# Substitutions in a minibinder against a bacterial endonuclease

A tyrosine on a β-strand marked this site on an endonuclease from Pseudomonadota, with helices and loops rich in lysine and arginine around it. The target sequence may represent one domain of the enzyme.

Target: MTKVPAVYIMASRRNGTIYVGVTSDLPGRAWQHRDGIVQGFTKRYGCKLLVWFERHETMESAIMREKQIKAGNRKAKLALIEADNSTWRDLFEEIAQ

Starting 88-residue minibinder: SKKEIELQIEETKDEIKDVEEAYKYAEEAKKDPENPPEQPPGGGPLFNDEDIKKATKYDFEEMMMYFENLLKELRKGLKELEEELAKQ

This is the structural model for those sequences.
């Protein structure tokens, strides 16, 4: 998988627990969450679905975007997800190419 | 590579800070579960509002225990990354 700087949002389910992250390697990071390699939020709170992402040319750009998104509340983050992914589909297959 | 490990360290540190903030939120909400505070902005984890409204002090205790275990795993992972960096 090609390493890609990106900001992303993971979710446990539609309208569930969410969190925002940034990575220099979106495919690798998303895989860690899906496979449970990063042992966060198992069962009830496990955020295994990649529900939103934005590719960037540099980590600097991705980090600036991440800070902007983190400054918003939950409602603002939901708006990002639902603008392009209203069903909260797991987007992992789109980045795994 | 050394640079990739350094970036993973920084990402892990940021994740630790986010989980510590979530732990602090649950700790405050536990004090008066009928009037939970508004979740602060940040990277999360950010819970569904209905889940927070229904939460009891025992639910917040469960969240705190879960976050403590997650922090333990993240700090272990951070230490492993730092040891790997030292080999570079």

The binder met the site with three helices and a glycine-rich loop. Each round modified the parent, meaning the best design so far. All structures and outcomes here were predicted by computation, and none was measured.

## Round 1: G42S/F47M/D51N

Binder Gly42 made backbone hydrogen bonds to target Lys70 and Lys77, Phe47 lay against target Thr17 and Tyr45, and Asp51 formed a salt bridge with target Arg13. The modelled interaction got weaker. No reliable pose emerged, and the three effects could not be separated.

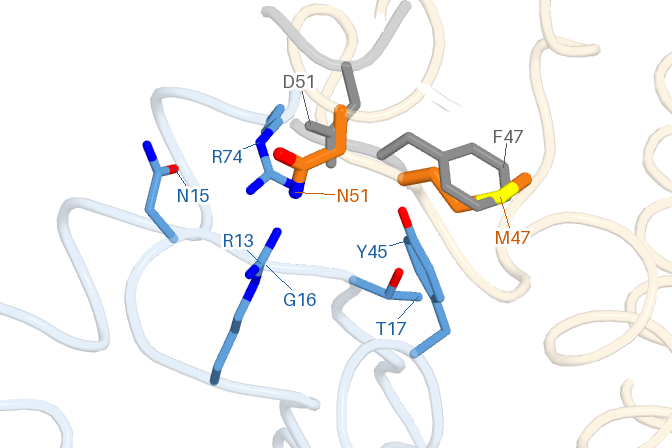
F47M and D51N near target Arg13, Thr17 and Tyr45, with old side chains gray, new ones orange and target residues blue. Dashes in these pictures mark polar contacts in a single prediction; the text goes by what most predictions agree on, which may be fewer bonds.

## Round 2: G42D/G44F/M63F

Binder Gly42 was replaced along with Gly44, which grazed target Ile18 and Tyr19, and Met63, which grazed target Tyr45. The variant was a far poorer predicted binder and could not be placed confidently. Losing two glycines may have restricted the loop's shape, although no substitution was isolated.

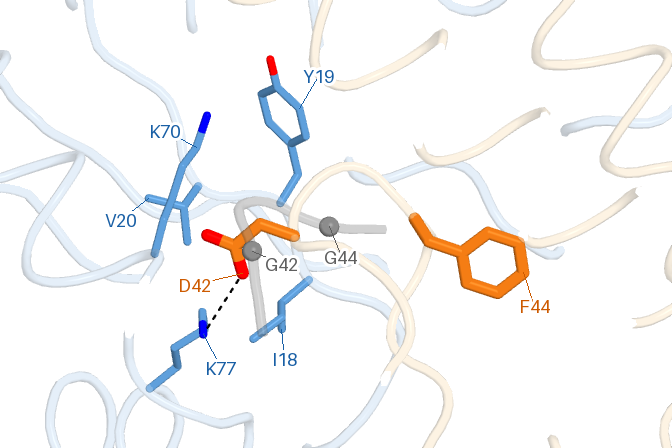
G42D and G44F near target Ile18, Tyr19, Lys70 and Lys77.

## Round 3: G43E

Binder Gly43 shared a backbone hydrogen bond with target Val20. Glutamate was inferior by the score and left the pose uncertain. Glycine permits close approaches and unusual backbone angles, either of which this position may have needed.

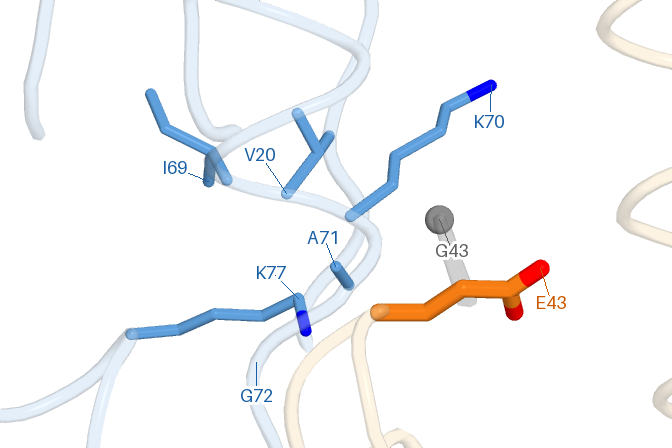
G43E overlaid on the parent's pose, near target Val20, Lys70 and Lys77.

## Round 4: P45V/L46N/E73F

Binder Pro45 brushed target Thr17, Ile18 and Tyr19. Leu46 rested against target Ile18, Arg74 and Lys77, bonding to the first two through its backbone, while Glu73 had no lasting contact. The modelled interaction became much stronger, and this variant became the parent.

Val45 packed against target Tyr19, Asn46 kept both backbone bonds and added a hydrogen bond to target Lys77, and Phe73 just reached target Gln32. The pose also shifted: binder Gly44 now paired with target Val20, and Gly43 with target Lys70 and Lys77. Valine suits an extended backbone and asparagine offers lysine a polar partner, so both plausibly helped, but the gain belonged to the trio.

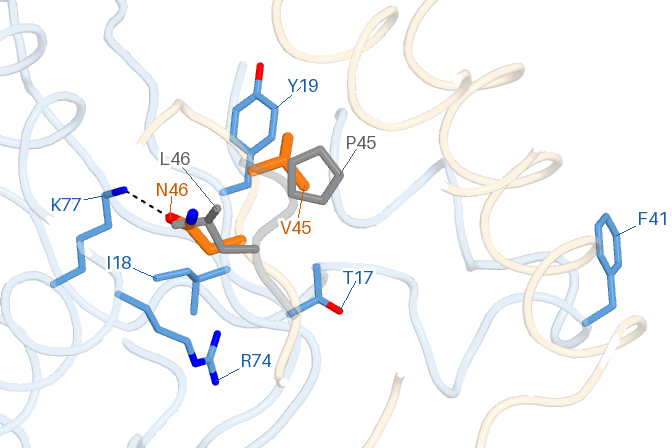
L46N and P45V near target Ile18, Tyr19, Arg74 and Lys77.

## Round 5: E15L

Glu15, on the binder's first helix, formed a salt bridge with target Arg29. With leucine, predicted binding was about the same, and the parent was kept. Leu15 packed against target Tyr19, Arg29 and His33, perhaps repaying the lost charge pair with nonpolar contact.

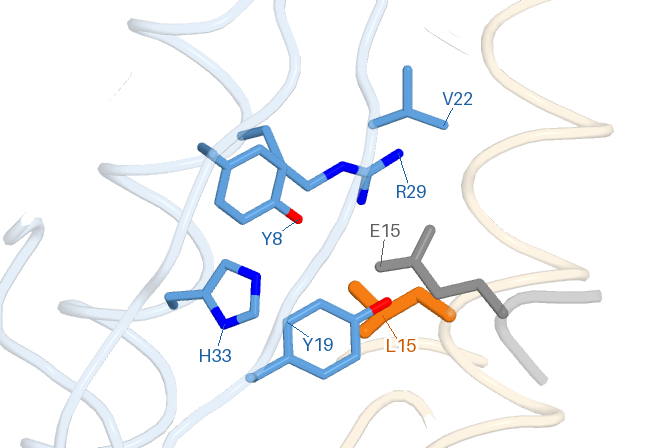
E15L near target Tyr19, Arg29 and His33.

## Round 6: V45W/F47H/E62G

In the binder's loop, Val45 contacted target Tyr19 and Phe47 target Thr17, while Glu62 on the third helix met target Thr42 and Tyr45. By the model, the variant was far less likely to bind, and no dependable pose formed. Tryptophan may have crowded the strand or glycine loosened the helix, but neither was tested alone.

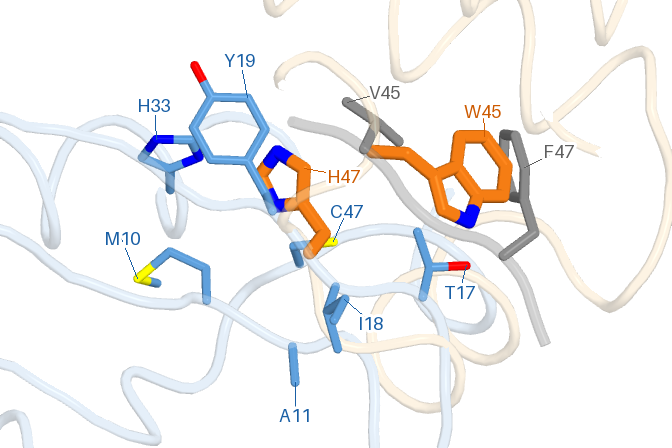
V45W and F47H overlaid on the parent's pose, near target Thr17, Ile18 and Tyr19.

## Round 7: N48Y

Binder Asn48 hydrogen-bonded to the backbone of target Asn15. Tyrosine proved far inferior by the score, despite packing against target Arg13, Asn15 and Gly16 and making a backbone bond to target Thr17. The compact amide probably fitted this target loop in a way the ring could not.

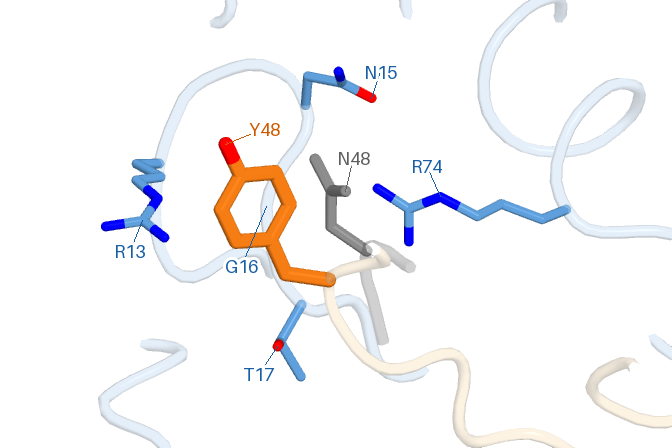
N48Y near target Arg13, Asn15, Gly16 and Thr17.

## Round 8: G44W

Binder Gly44 paired backbone to backbone with target Val20. The substitution gave a poorer predicted binder. Trp44 kept that bond and lay against target Tyr19, Val20 and Lys70, but binder Glu11 lost a salt bridge to that lysine. The large indole may have disturbed its surroundings.

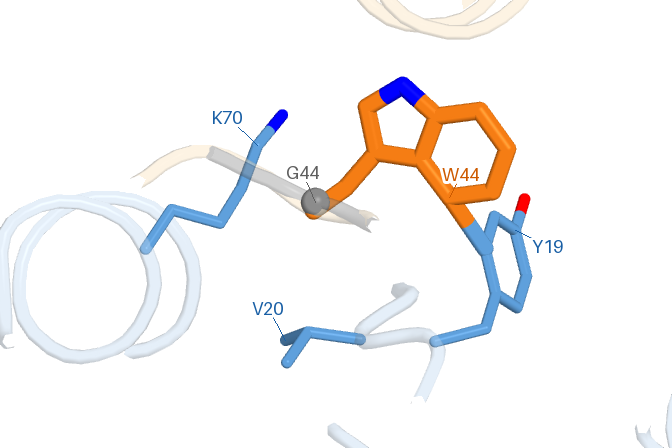
G44W near target Tyr19, Val20 and Lys70.

## Round 9: D59M

Asp59, on the binder's third helix, formed a salt bridge with target Arg44 and leaned on target Tyr45. The modelled interaction held roughly level, and the parent stayed. Met59 kept only the tyrosine contact, suggesting that the charge pair was replaceable.

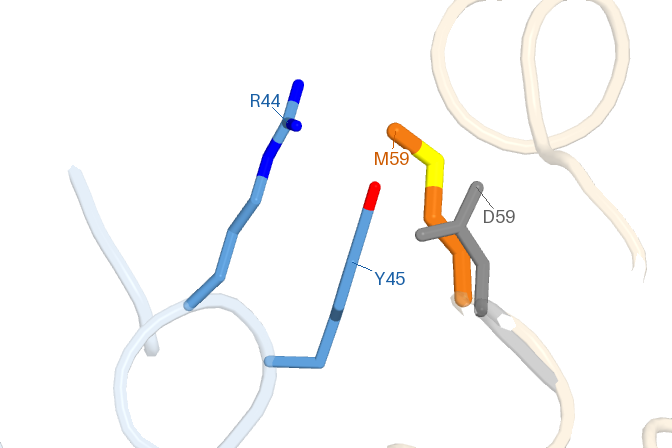
D59M near target Arg44 and Tyr45.

## Round 10: G43D

The backbone of binder Gly43 bonded to target Lys70 and Lys77. Aspartate made the modelled interaction much weaker. Asp43 lost both bonds and only skimmed target Lys70. Together with G43E, this suggested that backbone fit mattered more here than offering the lysines an opposite charge.

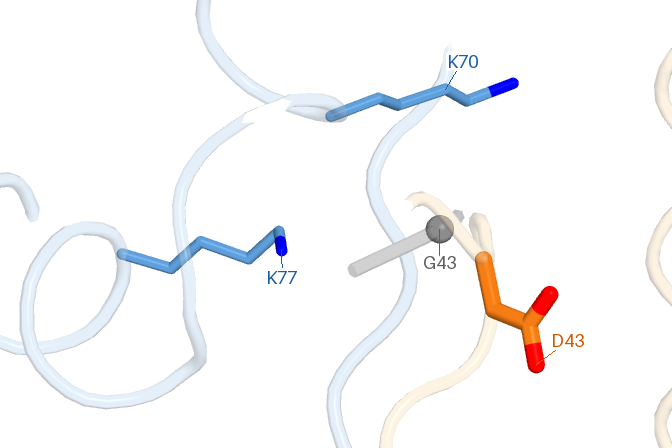
G43D near target Lys70 and Lys77.

## Round 11: D59L

Leucine replaced binder Asp59, the partner of target Arg44 and Tyr45. The result was a far poorer predicted binder with an unresolved pose. Charge loss alone could not explain it, since methionine had been tolerated. Leucine's branching may have fitted less easily than a flexible chain.

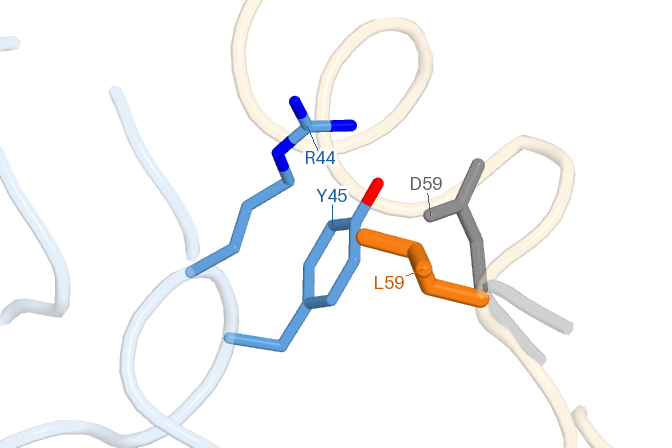
D59L overlaid on the parent's pose, near target Arg44 and Tyr45.

## Round 12: E62M/F73Q/L74A

Binder Glu62 packed against target Thr42 and Tyr45. Phe73 lightly touched target Gln32, as Leu74 did target Tyr19 and Arg29. The variant was comparable by the score and was not carried forward.

Met62 met target Phe41, Gln73 brushed target Arg29, Gln32 and Gly36, and Ala74 made no persistent contact. These positions seemed tolerant, though opposing effects could have cancelled.

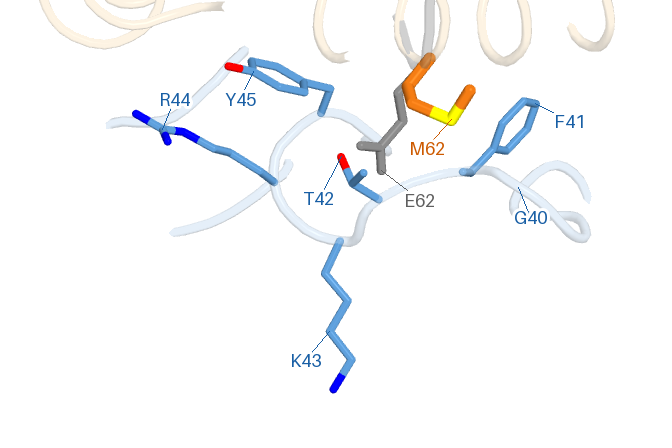
E62M near target Phe41, Thr42 and Tyr45.

## Round 13: G42Q

Binder Gly42 now made only glancing contact with target Lys70, Gly72 and Lys77. By the model, the variant was about as likely to bind as the parent, which was retained. Gln42 settled against target Ala71. In the shifted pose, this position apparently had room for a side chain.

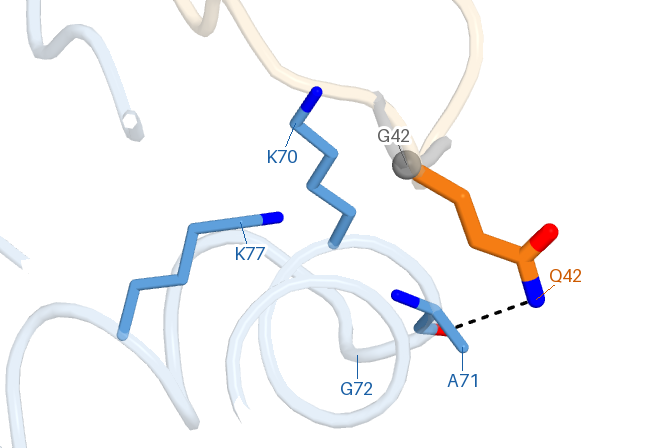
G42Q near target Lys70, Ala71, Gly72 and Lys77.

## Round 14: D51R

Asp51, on the binder's second helix, paired with target Arg13. Reversing its charge left the design far inferior by the score, without a trustworthy pose. Repulsion between the two arginines was a likely cause.

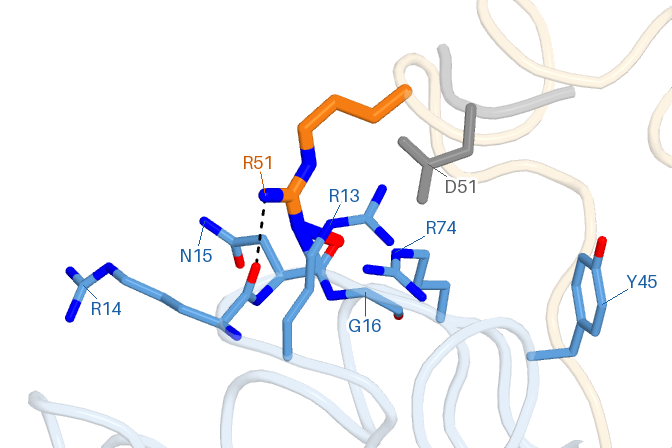
D51R near target Arg13, Asn15 and Tyr45.

## Round 15: G44A

Binder Gly44, the backbone partner of target Val20, received a methyl group. The modelled interaction got stronger, and this design became the parent. Ala44 preserved the bond and packed against target Tyr19, while binder Glu11 gained a salt bridge to target Lys67. A methyl seemed to fill space that tryptophan had overfilled, and may also have steadied the loop.

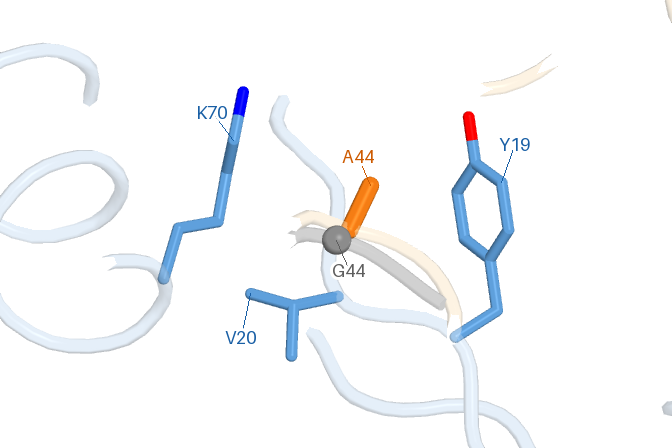
G44A near target Tyr19, Val20 and Lys70.

## Round 16: D51E

In this parent, binder Asp51 touched target Tyr45 as well as pairing with target Arg13. Predicted binding was essentially unchanged, so aspartate stayed. Glu51 kept the salt bridge and lay along the arginine, implying that charge mattered more than length.

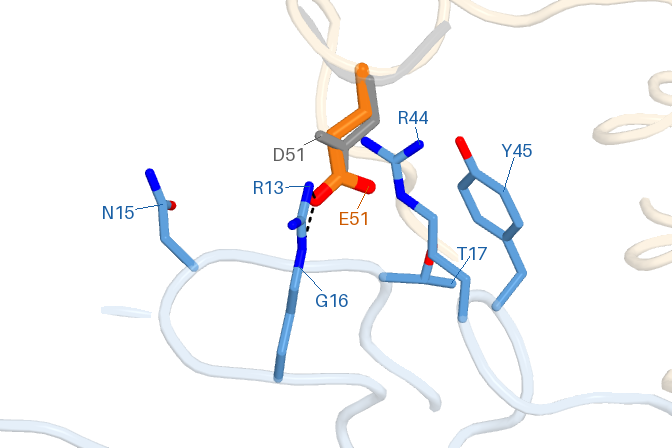
D51E near target Arg13 and Tyr45.

## Round 17: L70Q

Leu70, on the binder's third helix, sat against target Tyr19 and His33. Glutamine produced a better predicted binder and was kept. Gln70 still contacted target His33 and added hydrogen bonds to target Arg29 and the backbone of target Gln32. Its amide probably satisfied polar groups that leucine could not.

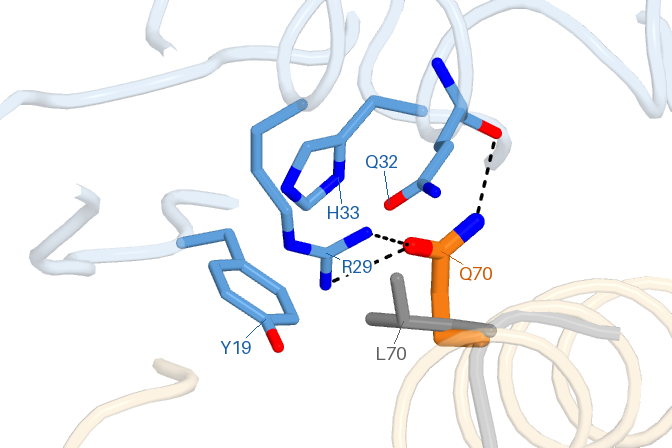
L70Q near target Tyr19, Arg29, Gln32 and His33.

## G44A/P45V/L46N/L70Q/E73F

The best design overall came from round 17 and was, by the model, far more likely to bind than the start. Its interface was predicted with confidence.

Final sequence: SKKEIELQIEETKDEIKDVEEAYKYAEEAKKDPENPPEQPPGGAVNFNDEDIKKATKYDFEEMMMYFENQLKFLRKGLKELEEELAKQ

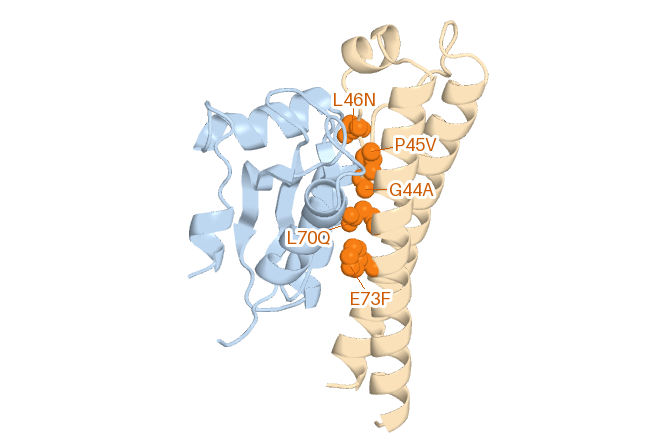
The final complex, with the target pale blue, the binder pale orange and side chains that differ from the start as orange spheres.

## What this target wanted

The predictions favored a binder loop whose backbone paired with target Ile18 and Val20. The preferred residues were glycine at 43, alanine at 44 and asparagine at 48. Val45 against target Tyr19 and Asn46 toward target Lys77 were supported only as a set with Phe73.

On the binder's helices, the predictions favored an acid at 51 for target Arg13 and glutamine at 70 for target Arg29, Gln32 and His33. Position 59 accepted aspartate or methionine beside target Tyr45, and 15 accepted glutamate or leucine. Binder Asp14 and Asp18 paired with target Lys67 and Lys70, and Tyr66 packed against target Tyr19, but none of the three was varied.

The choices to avoid, by the model, were acids at binder position 43, bulky aromatics at 44 or 48, arginine at 51 and leucine at 59. In the loop, extra packing appeared useful only when the existing polar contacts largely survived.